The site posed a mixed chemical problem: a binder had to cover a helical surface rich in valine, methionine, isoleucine and leucine while accommodating the polar side chains, exposed backbone and positive charges around it. The target was the crossover junction endodeoxyribonuclease RuvC from Alphaproteobacteria, an enzyme that cuts Holliday junctions. All structures and binding effects described here were predicted by computation, not measured in a laboratory.

Target sequence: MRILGLDPSLSSTGWGIIEVESNRMRYVADGYIKTDAKMNIADRLAVIHNCLNEVLAAYRPDEAAIEQVFLNDNPTSTIKLGMARGVVILAPSLFGITVTEYEPNKIKKAVVGVGKAAKNQVETMVKILLPGCRPKNNDSSDALAIAICHFNNRGIRKLGGGS

Starting binder sequence: HSPEEEKEEAKRIVERIIAVLRQRFLRFRFRLMIRLGREDAIAAGEEPDDDNVELTEETMAKLQRVRDGFVDFADALAALV

The two are predicted to dock like this:
Amino acid sequence: MRILGLDPSLSSTGWGIIEVESNRMRYVADGYIKTDAKMNIADRLAVIHNCLNEVLAAYRPDEAAIEQVFLNDNPTSTIKLGMARGVVILAPSLFGITVTEYEPNKIKKAVVGVGKAAKNQVETMVKILLPGCRPKNNDSSDALAIAICHFNNRGIRKLGGGS
Amino acid sequence: HSPEEEKEEAKRIVERIIAVLRQRFLRFRFRLMIRLGREDAIAAGEEPDDDNVELTEETMAKLQRVRDGFVDFADALAALV
Repeated sequence: MRILGLDPSLSSTGWGIIEVESNRMRYVADGYIKTDAKMNIADRLAVIHNCLNEVLAAYRPDEAAIEQVFLNDNPTSTIKLGMARGVVILAPSLFGITVTEYEPNKIKKAVVGVGKAAKNQVETMVKILLPGCRPKNNDSSDALAIAICHFNNRGIRKLGGGS
Repeated sequence: HSPEEEKEEAKRIVERIIAVLRQRFLRFRFRLMIRLGREDAIAAGEEPDDDNVELTEETMAKLQRVRDGFVDFADALAALV
């Protein structure tokens, strides 16, 4: 089965796909979706939506995961991120794919074993965990980390979900 | 308990054990990556920087082999149930 990790951003949305079988995960693909800040907001959201549809159609993931966000001090930045997240969640949902949210600390714990790590430390562990992976940029690396988090925590939820 | 219920419970227990061991192994491998990254930097005549780890291809391959060892162990354990 396949997991899609998603790192939403109006300017550069990251995506990453892994194949999962039993206790094994394998790198499939990664990428990012850039939009130009000079475009109007509706056109930027349309680019994200259309590119994600292509990824979903090409790779056919079974499950998706996204990083949970918290409000920051900049209201405009928060709203723009919320718009990008809305599109990024909607696209898989229209394919019938469930999107699960994970806290940032949980994602880091799933990749490096601790709740805090530098961005390069996380990327290096992603490469160790996914042999053959050469992430396209930081955003797609973060998206792969989110997918790994879902792999680790979907098994834990299964164990706990019987309660 | 039926034999089918006992078998399903054994699978759940093994999955829990694997999840716990995976987490502990990640912590160990992360610490090992930091230490080997410092050793690689020193061998290259550079100042170690734990926040910007650069591994040689040899060190990366070693860490990936250690990862493969855990994955093989986890699959072997799961296959017993």

The 81-residue minibinder met the target with two helices and the loop between them. The first helix lay against the patch that included target V112 and M125, while the second ran from target I128 to the polar edge formed by S22, N23 and R24. Each variant was made from the working design, the best obtained up to that point, and compared with it.

The first variant combined R to D at position 29 with Q to R at position 64. Predicted binding was greatly diminished, and no reliable bound arrangement emerged. Binder R29 had rested on target M125, and binder Q64 had hydrogen-bonded to the backbone of target K127 while touching I128 and P131. A carboxylate beside methionine and a positive charge near lysine were both plausible liabilities, but their effects could not be separated.

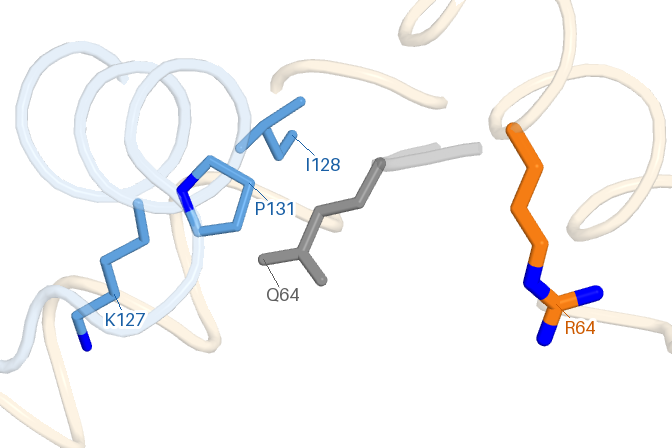
Q to R at position 64, laid onto the earlier design's pose beside target K127, I128 and P131, with the old side chain gray, the new one orange and target residues blue. These views use one predicted model apiece and draw its polar contacts as dashes; the description keeps to bonds found in a majority of the models.

When F to L at position 30 was made with Q to Y at position 64, binding was expected to be poorer. Binder F30, in the first helix, had spanned target V112, V114, Q121 and M125. Leucine no longer reached V114, and binder M33 and I34 lost contact with target M125 and Q121, respectively. Tyrosine kept the packing at position 64 but not the backbone hydrogen bond. Either loss could have outweighed the small gains elsewhere.

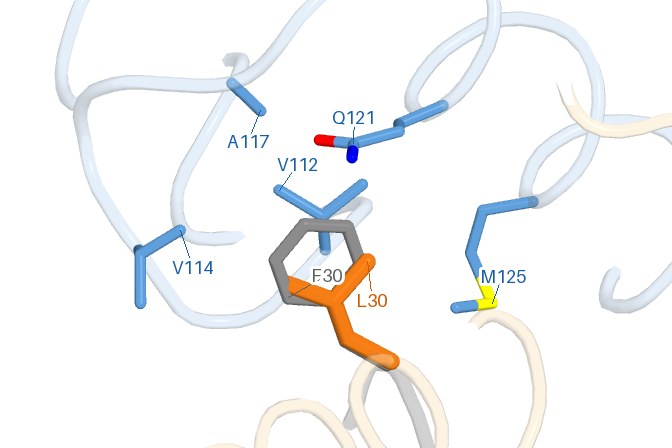
F to L at position 30, with target V112, V114, A117, Q121 and M125.

For R to L at position 16 together with D to N at position 75, the computed verdict was an improved binder. Leucine touched target L159 as arginine had, perhaps offering a better nonpolar match. Asparagine still hydrogen-bonded to the side chain and backbone of target N23, but gave up the bond to S22 and the salt bridge to R24. Binder D68 now paired with target R24, although binder R67 also approached that like charge. The contacts did not identify which replacement helped. Both were carried into the working design.

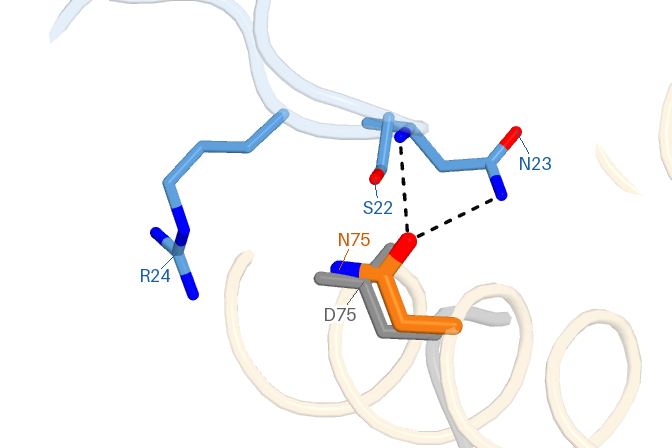
D to N at position 75, with target S22, N23 and R24.

Q to H at position 64 was examined alongside A to G at position 76. Modelled binding was essentially unaffected. Histidine, which can also donate a hydrogen bond, preserved the link to the target K127 backbone and the packing against I128 and P131. Binder position 76 had no stable contact in either form. Neither replacement was kept.

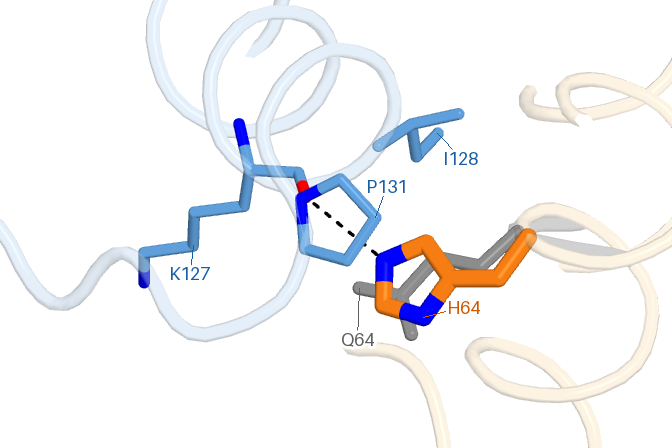
Q to H at position 64, with target K127, I128 and P131.

With L to A at position 16 and L to K at position 55, binding was predicted to be much poorer. Alanine only grazed target L159. In the binder loop, L55 had leaned on target T124, whereas lysine found no lasting partner, and the backbone hydrogen bond from binder V53 to target N120 disappeared. Leucine may have helped seat the loop, although the shortening at position 16 could also have contributed.

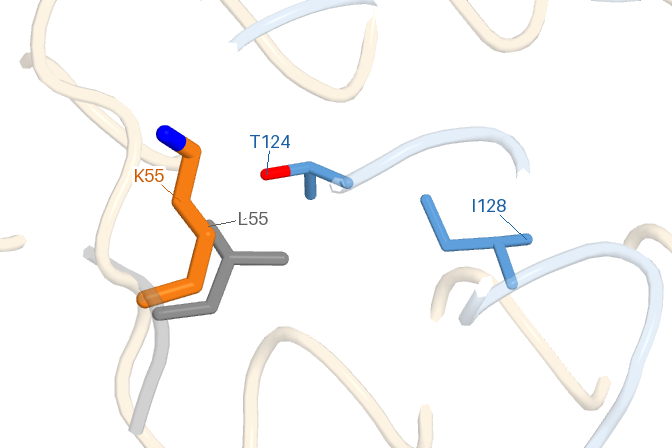
L to K at position 55, with target T124 and I128.

The variant pairing F to L at position 30 with D to P at position 50 was computed to be an impaired binder. Proline retained the loop's backbone hydrogen bond to target Q121. Leucine reached only target V112 and Q121, and binder M33 and I34 again lost their contacts with target M125 and Q121. The recurrence suggested that the aromatic ring supported neighboring packing, though leucine was not tested alone.

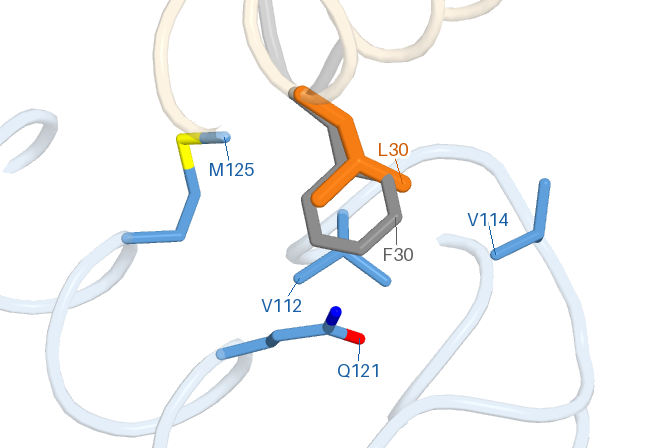
F to L at position 30, with target V112, V114, Q121 and M125.

E to A at position 4 was examined by itself and left predicted binding about the same. This position, near the start of the binder's first helix, made no persistent target contact with either side chain. The working design kept its glutamate.

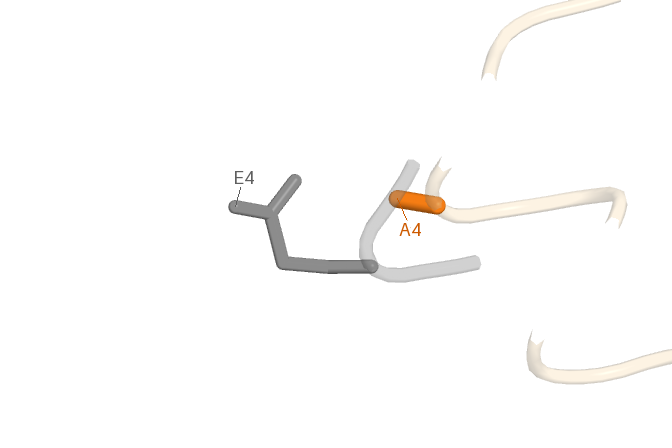
E to A at position 4, with no target residue near enough to be drawn.

When R to K was made at position 12, expected binding was comparable. Both binder side chains lay against target L159, and either long, positively charged residue could presumably supply the methylene groups for that contact. The replacement was not adopted.

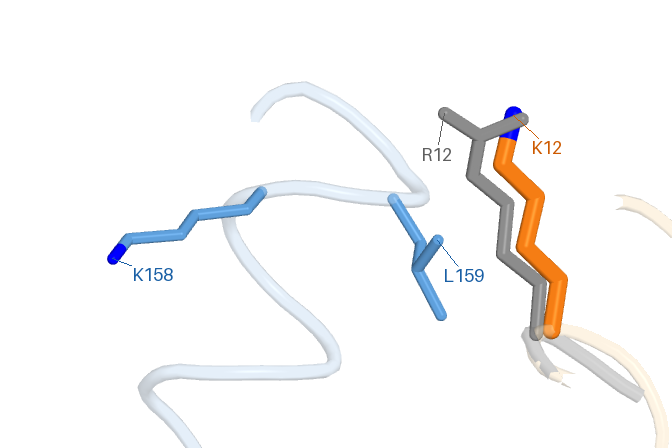
R to K at position 12, with target K158 and L159.

For R to K at position 22 with V to I at position 71, the prediction was a weaker binder. Binder R22, in the first helix, had hydrogen-bonded to target N23 and packed against F151. Lysine merely brushed these residues and N152, while isoleucine preserved valine's contact with target R24. The contacts pointed toward the loss of arginine's flat, hydrogen-bonding guanidinium group, without excluding a cost at position 71.

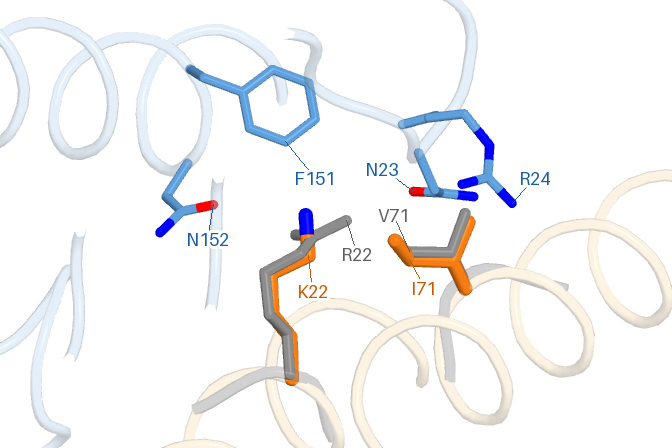
R to K at position 22 and V to I at position 71, with target N23, R24, F151 and N152.

R to F at position 22 and L to F at position 63 were examined together. Modelled binding was sharply diminished. The ring at position 22 lost both of arginine's interactions and only skimmed target N152. The ring at position 63 still met target I128, but neighboring binder Q64 no longer did, possibly through crowding. A new backbone hydrogen bond from binder V53 to target T124 did not compensate.

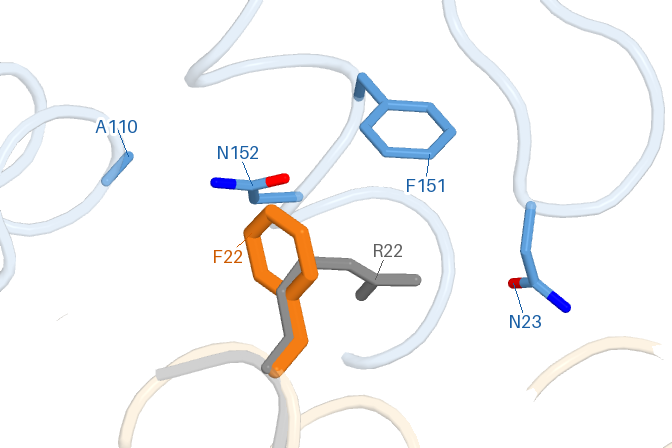
R to F at position 22, with target N23, A110, F151 and N152.

With L to P at position 26 and D to E at position 50, binding was expected to be far poorer, and the complex could not be modelled with confidence. Binder L26 had nestled against target A110, V111, V112, G113 and L129, while binder D50 had bonded to target Q121 through its backbone. Proline, which disrupts helices, was the likelier cause, but the pair did not establish this.

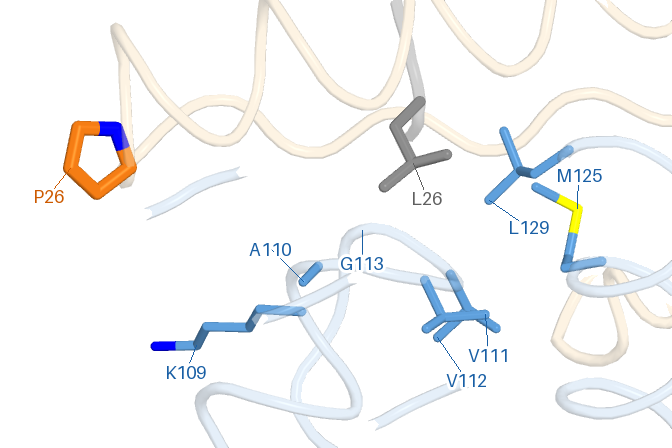
L to P at position 26, laid onto the earlier design's pose beside target K109 through G113, M125 and L129.

The computed verdict on L to M at position 63 was an equivalent binder. Methionine covered target I128 as leucine had, consistent with room for either nonpolar, nonaromatic side chain. Binder Q23 gained a hydrogen bond to the target G113 backbone without evident benefit, and leucine was retained.

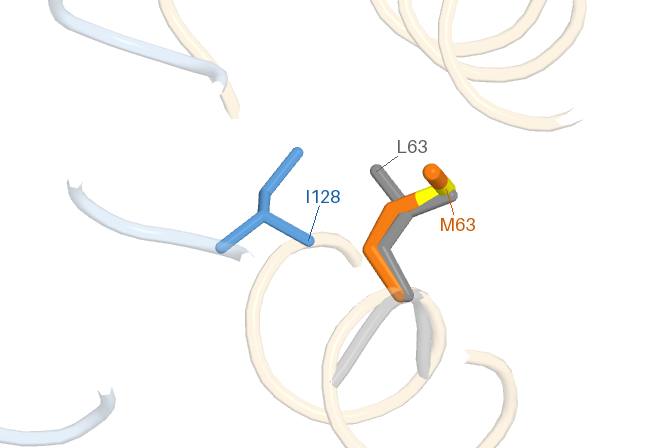
L to M at position 63, with target I128.

F to A at position 30 was examined with N to E at position 75. Predicted binding was greatly reduced. Alanine touched only target V112, abandoning V114, Q121 and M125, and binder I34 and Q23 lost their links to target Q121 and K109, respectively. Glutamate engaged target S22, N23 and R24 well. Removal of the ring therefore seemed the more probable cause, in line with the milder setbacks in the variants carrying leucine there.

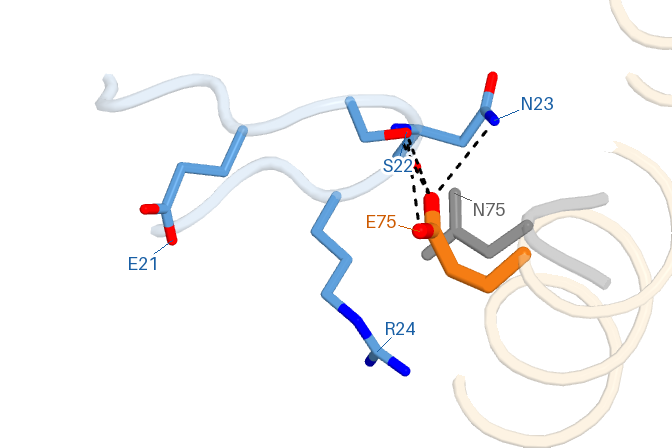
N to E at position 75, with target E21, S22, N23 and R24.

When R to W at position 22 was made alone, binding was predicted to be poorer. Tryptophan packed against target M25 and L129 and hydrogen-bonded to N152, but relinquished N23 and F151. Binder A19 also lost touch with target I156, and binder Q23 with the target K109 backbone. All three substitutes at this position had failed to maintain arginine's interactions, suggesting that neither charge nor bulk was sufficient.

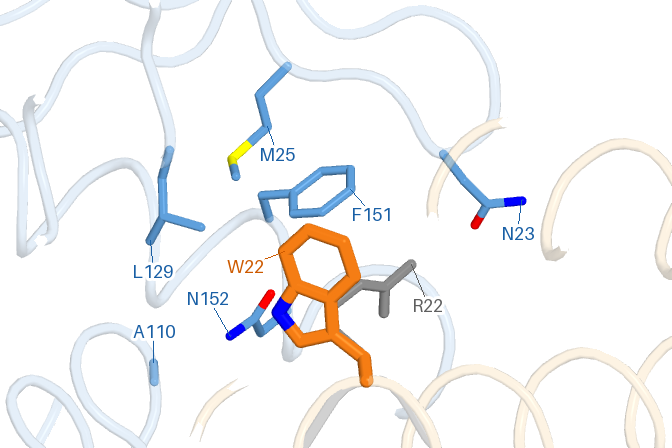
R to W at position 22, with target N23, M25, A110, L129, F151 and N152.

The variant with V to E at position 71 and N to D at position 75 was modelled as an equivalent binder. Both new carboxylates formed salt bridges with target R24, and the glutamate also bonded to the target M25 backbone. Binder D68, however, lost its own salt bridge to that arginine. The acids may have been competing for one partner, and neither replacement was kept.

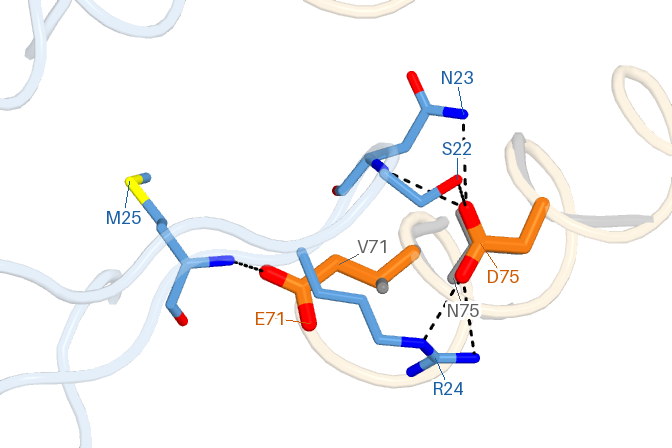
V to E at position 71 and N to D at position 75, with target S22, N23, R24 and M25.

L to G at position 26 was examined alone. Computed binding was severely diminished, with no dependable binding geometry. Glycine removed the side chain that had fitted against target A110 through G113 and L129, and probably loosened the binder helix as well. As with proline, lost packing could not be distinguished from damage to the helix.

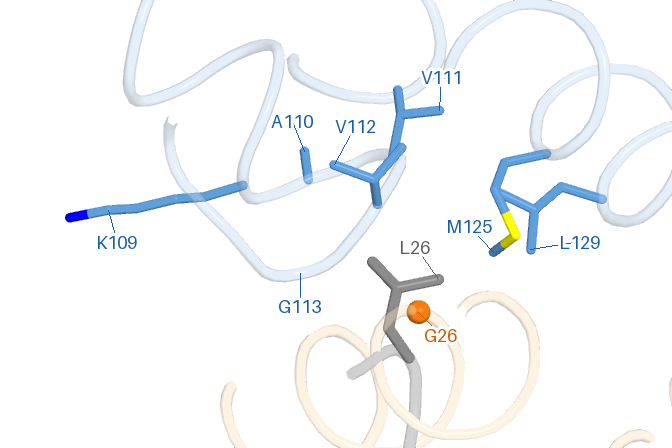
L to G at position 26, laid onto the earlier design's pose beside target K109 through G113, M125 and L129.

With R to L at position 29, binding was expected to be better. In the working design, binder R29 only grazed target M125 and L129, whereas leucine settled against M125. Binder R27 gained packing on target V114 and binder N75 bonded to target S22, although binder R27 and R67 each lost a hydrogen bond to the target backbone. A nonpolar side chain probably suited the methionine surface better than a charged one, which also fitted the earlier variant containing aspartate. This replacement joined the working design.

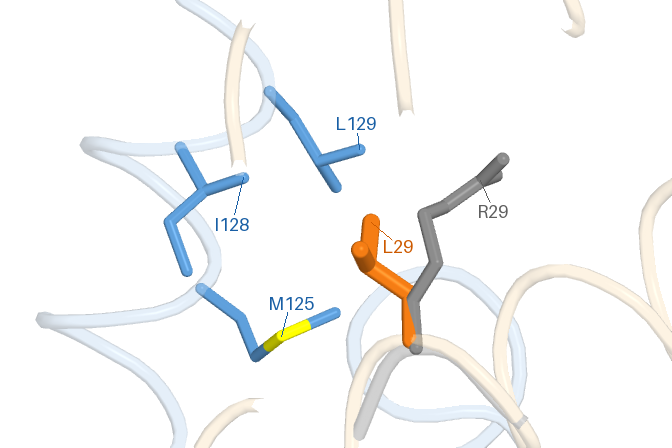
R to L at position 29, with target M125, I128 and L129.

For L to M at position 29, the predicted verdict was a comparable binder. Methionine touched target M125 and I128 only lightly, so nonpolar character may have mattered more here than close fit. Leucine remained in place.

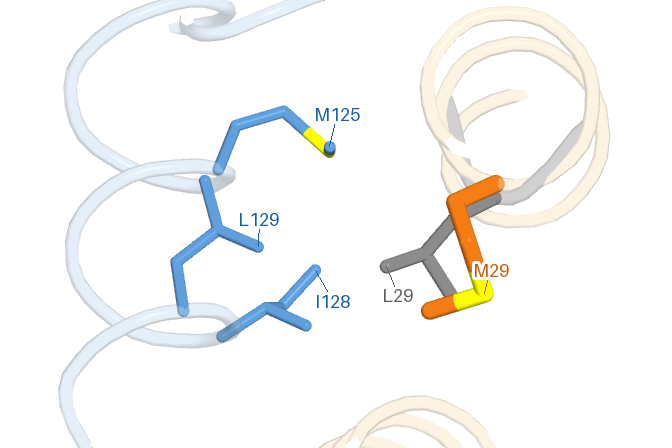
L to M at position 29, with target M125, I128 and L129.

The best design overall carried R to L at position 16, R to L at position 29 and D to N at position 75. It was predicted to bind far better than the starting design, with a confidently modelled interface, although that model no longer showed a steady contact between binder L16 and target L159.

Final binder sequence: HSPEEEKEEAKRIVELIIAVLRQRFLRFLFRLMIRLGREDAIAAGEEPDDDNVELTEETMAKLQRVRDGFVDFANALAALV

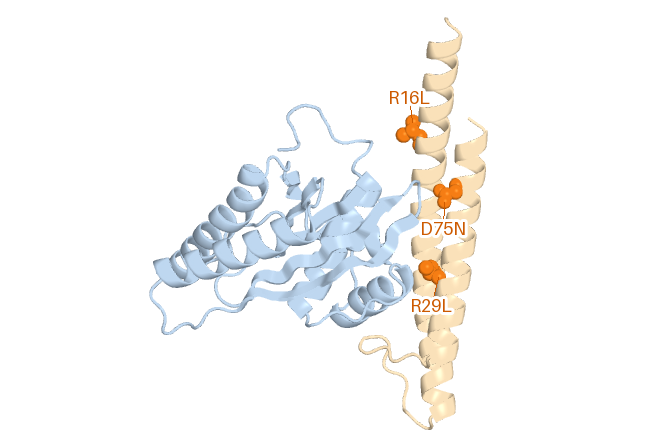
The whole final complex, with the target pale blue, the binder pale orange and the side chains that differ from the start as orange spheres.

The predictions favored a nonpolar center on the binder's first helix: leucine at position 26 against target L129, leucine or methionine at 29 near target M125, and phenylalanine at 30 across target V112, V114, Q121 and M125. Binder M33, I34 and M60 extended this surface but were not varied. Leucine or methionine at position 63 served for target I128, and leucine at 55 accompanied a loop whose backbone bonded to target N120 and Q121.

Around that center, the models favored arginine at position 22 for target N23 and F151, and glutamine or histidine at 64 for the target K127 backbone. Asparagine or aspartate at 75 could engage target S22 and N23, while acids at binder positions 68 and 72 paired with target R24, where further negative charge brought no clear gain. The changes to avoid were glycine at position 26 and tryptophan at 22, each tested alone. Paired replacements also argued, less directly, against proline at 26, lysine or phenylalanine at 22, a smaller side chain at 30, aspartate at 29 and lysine at 55.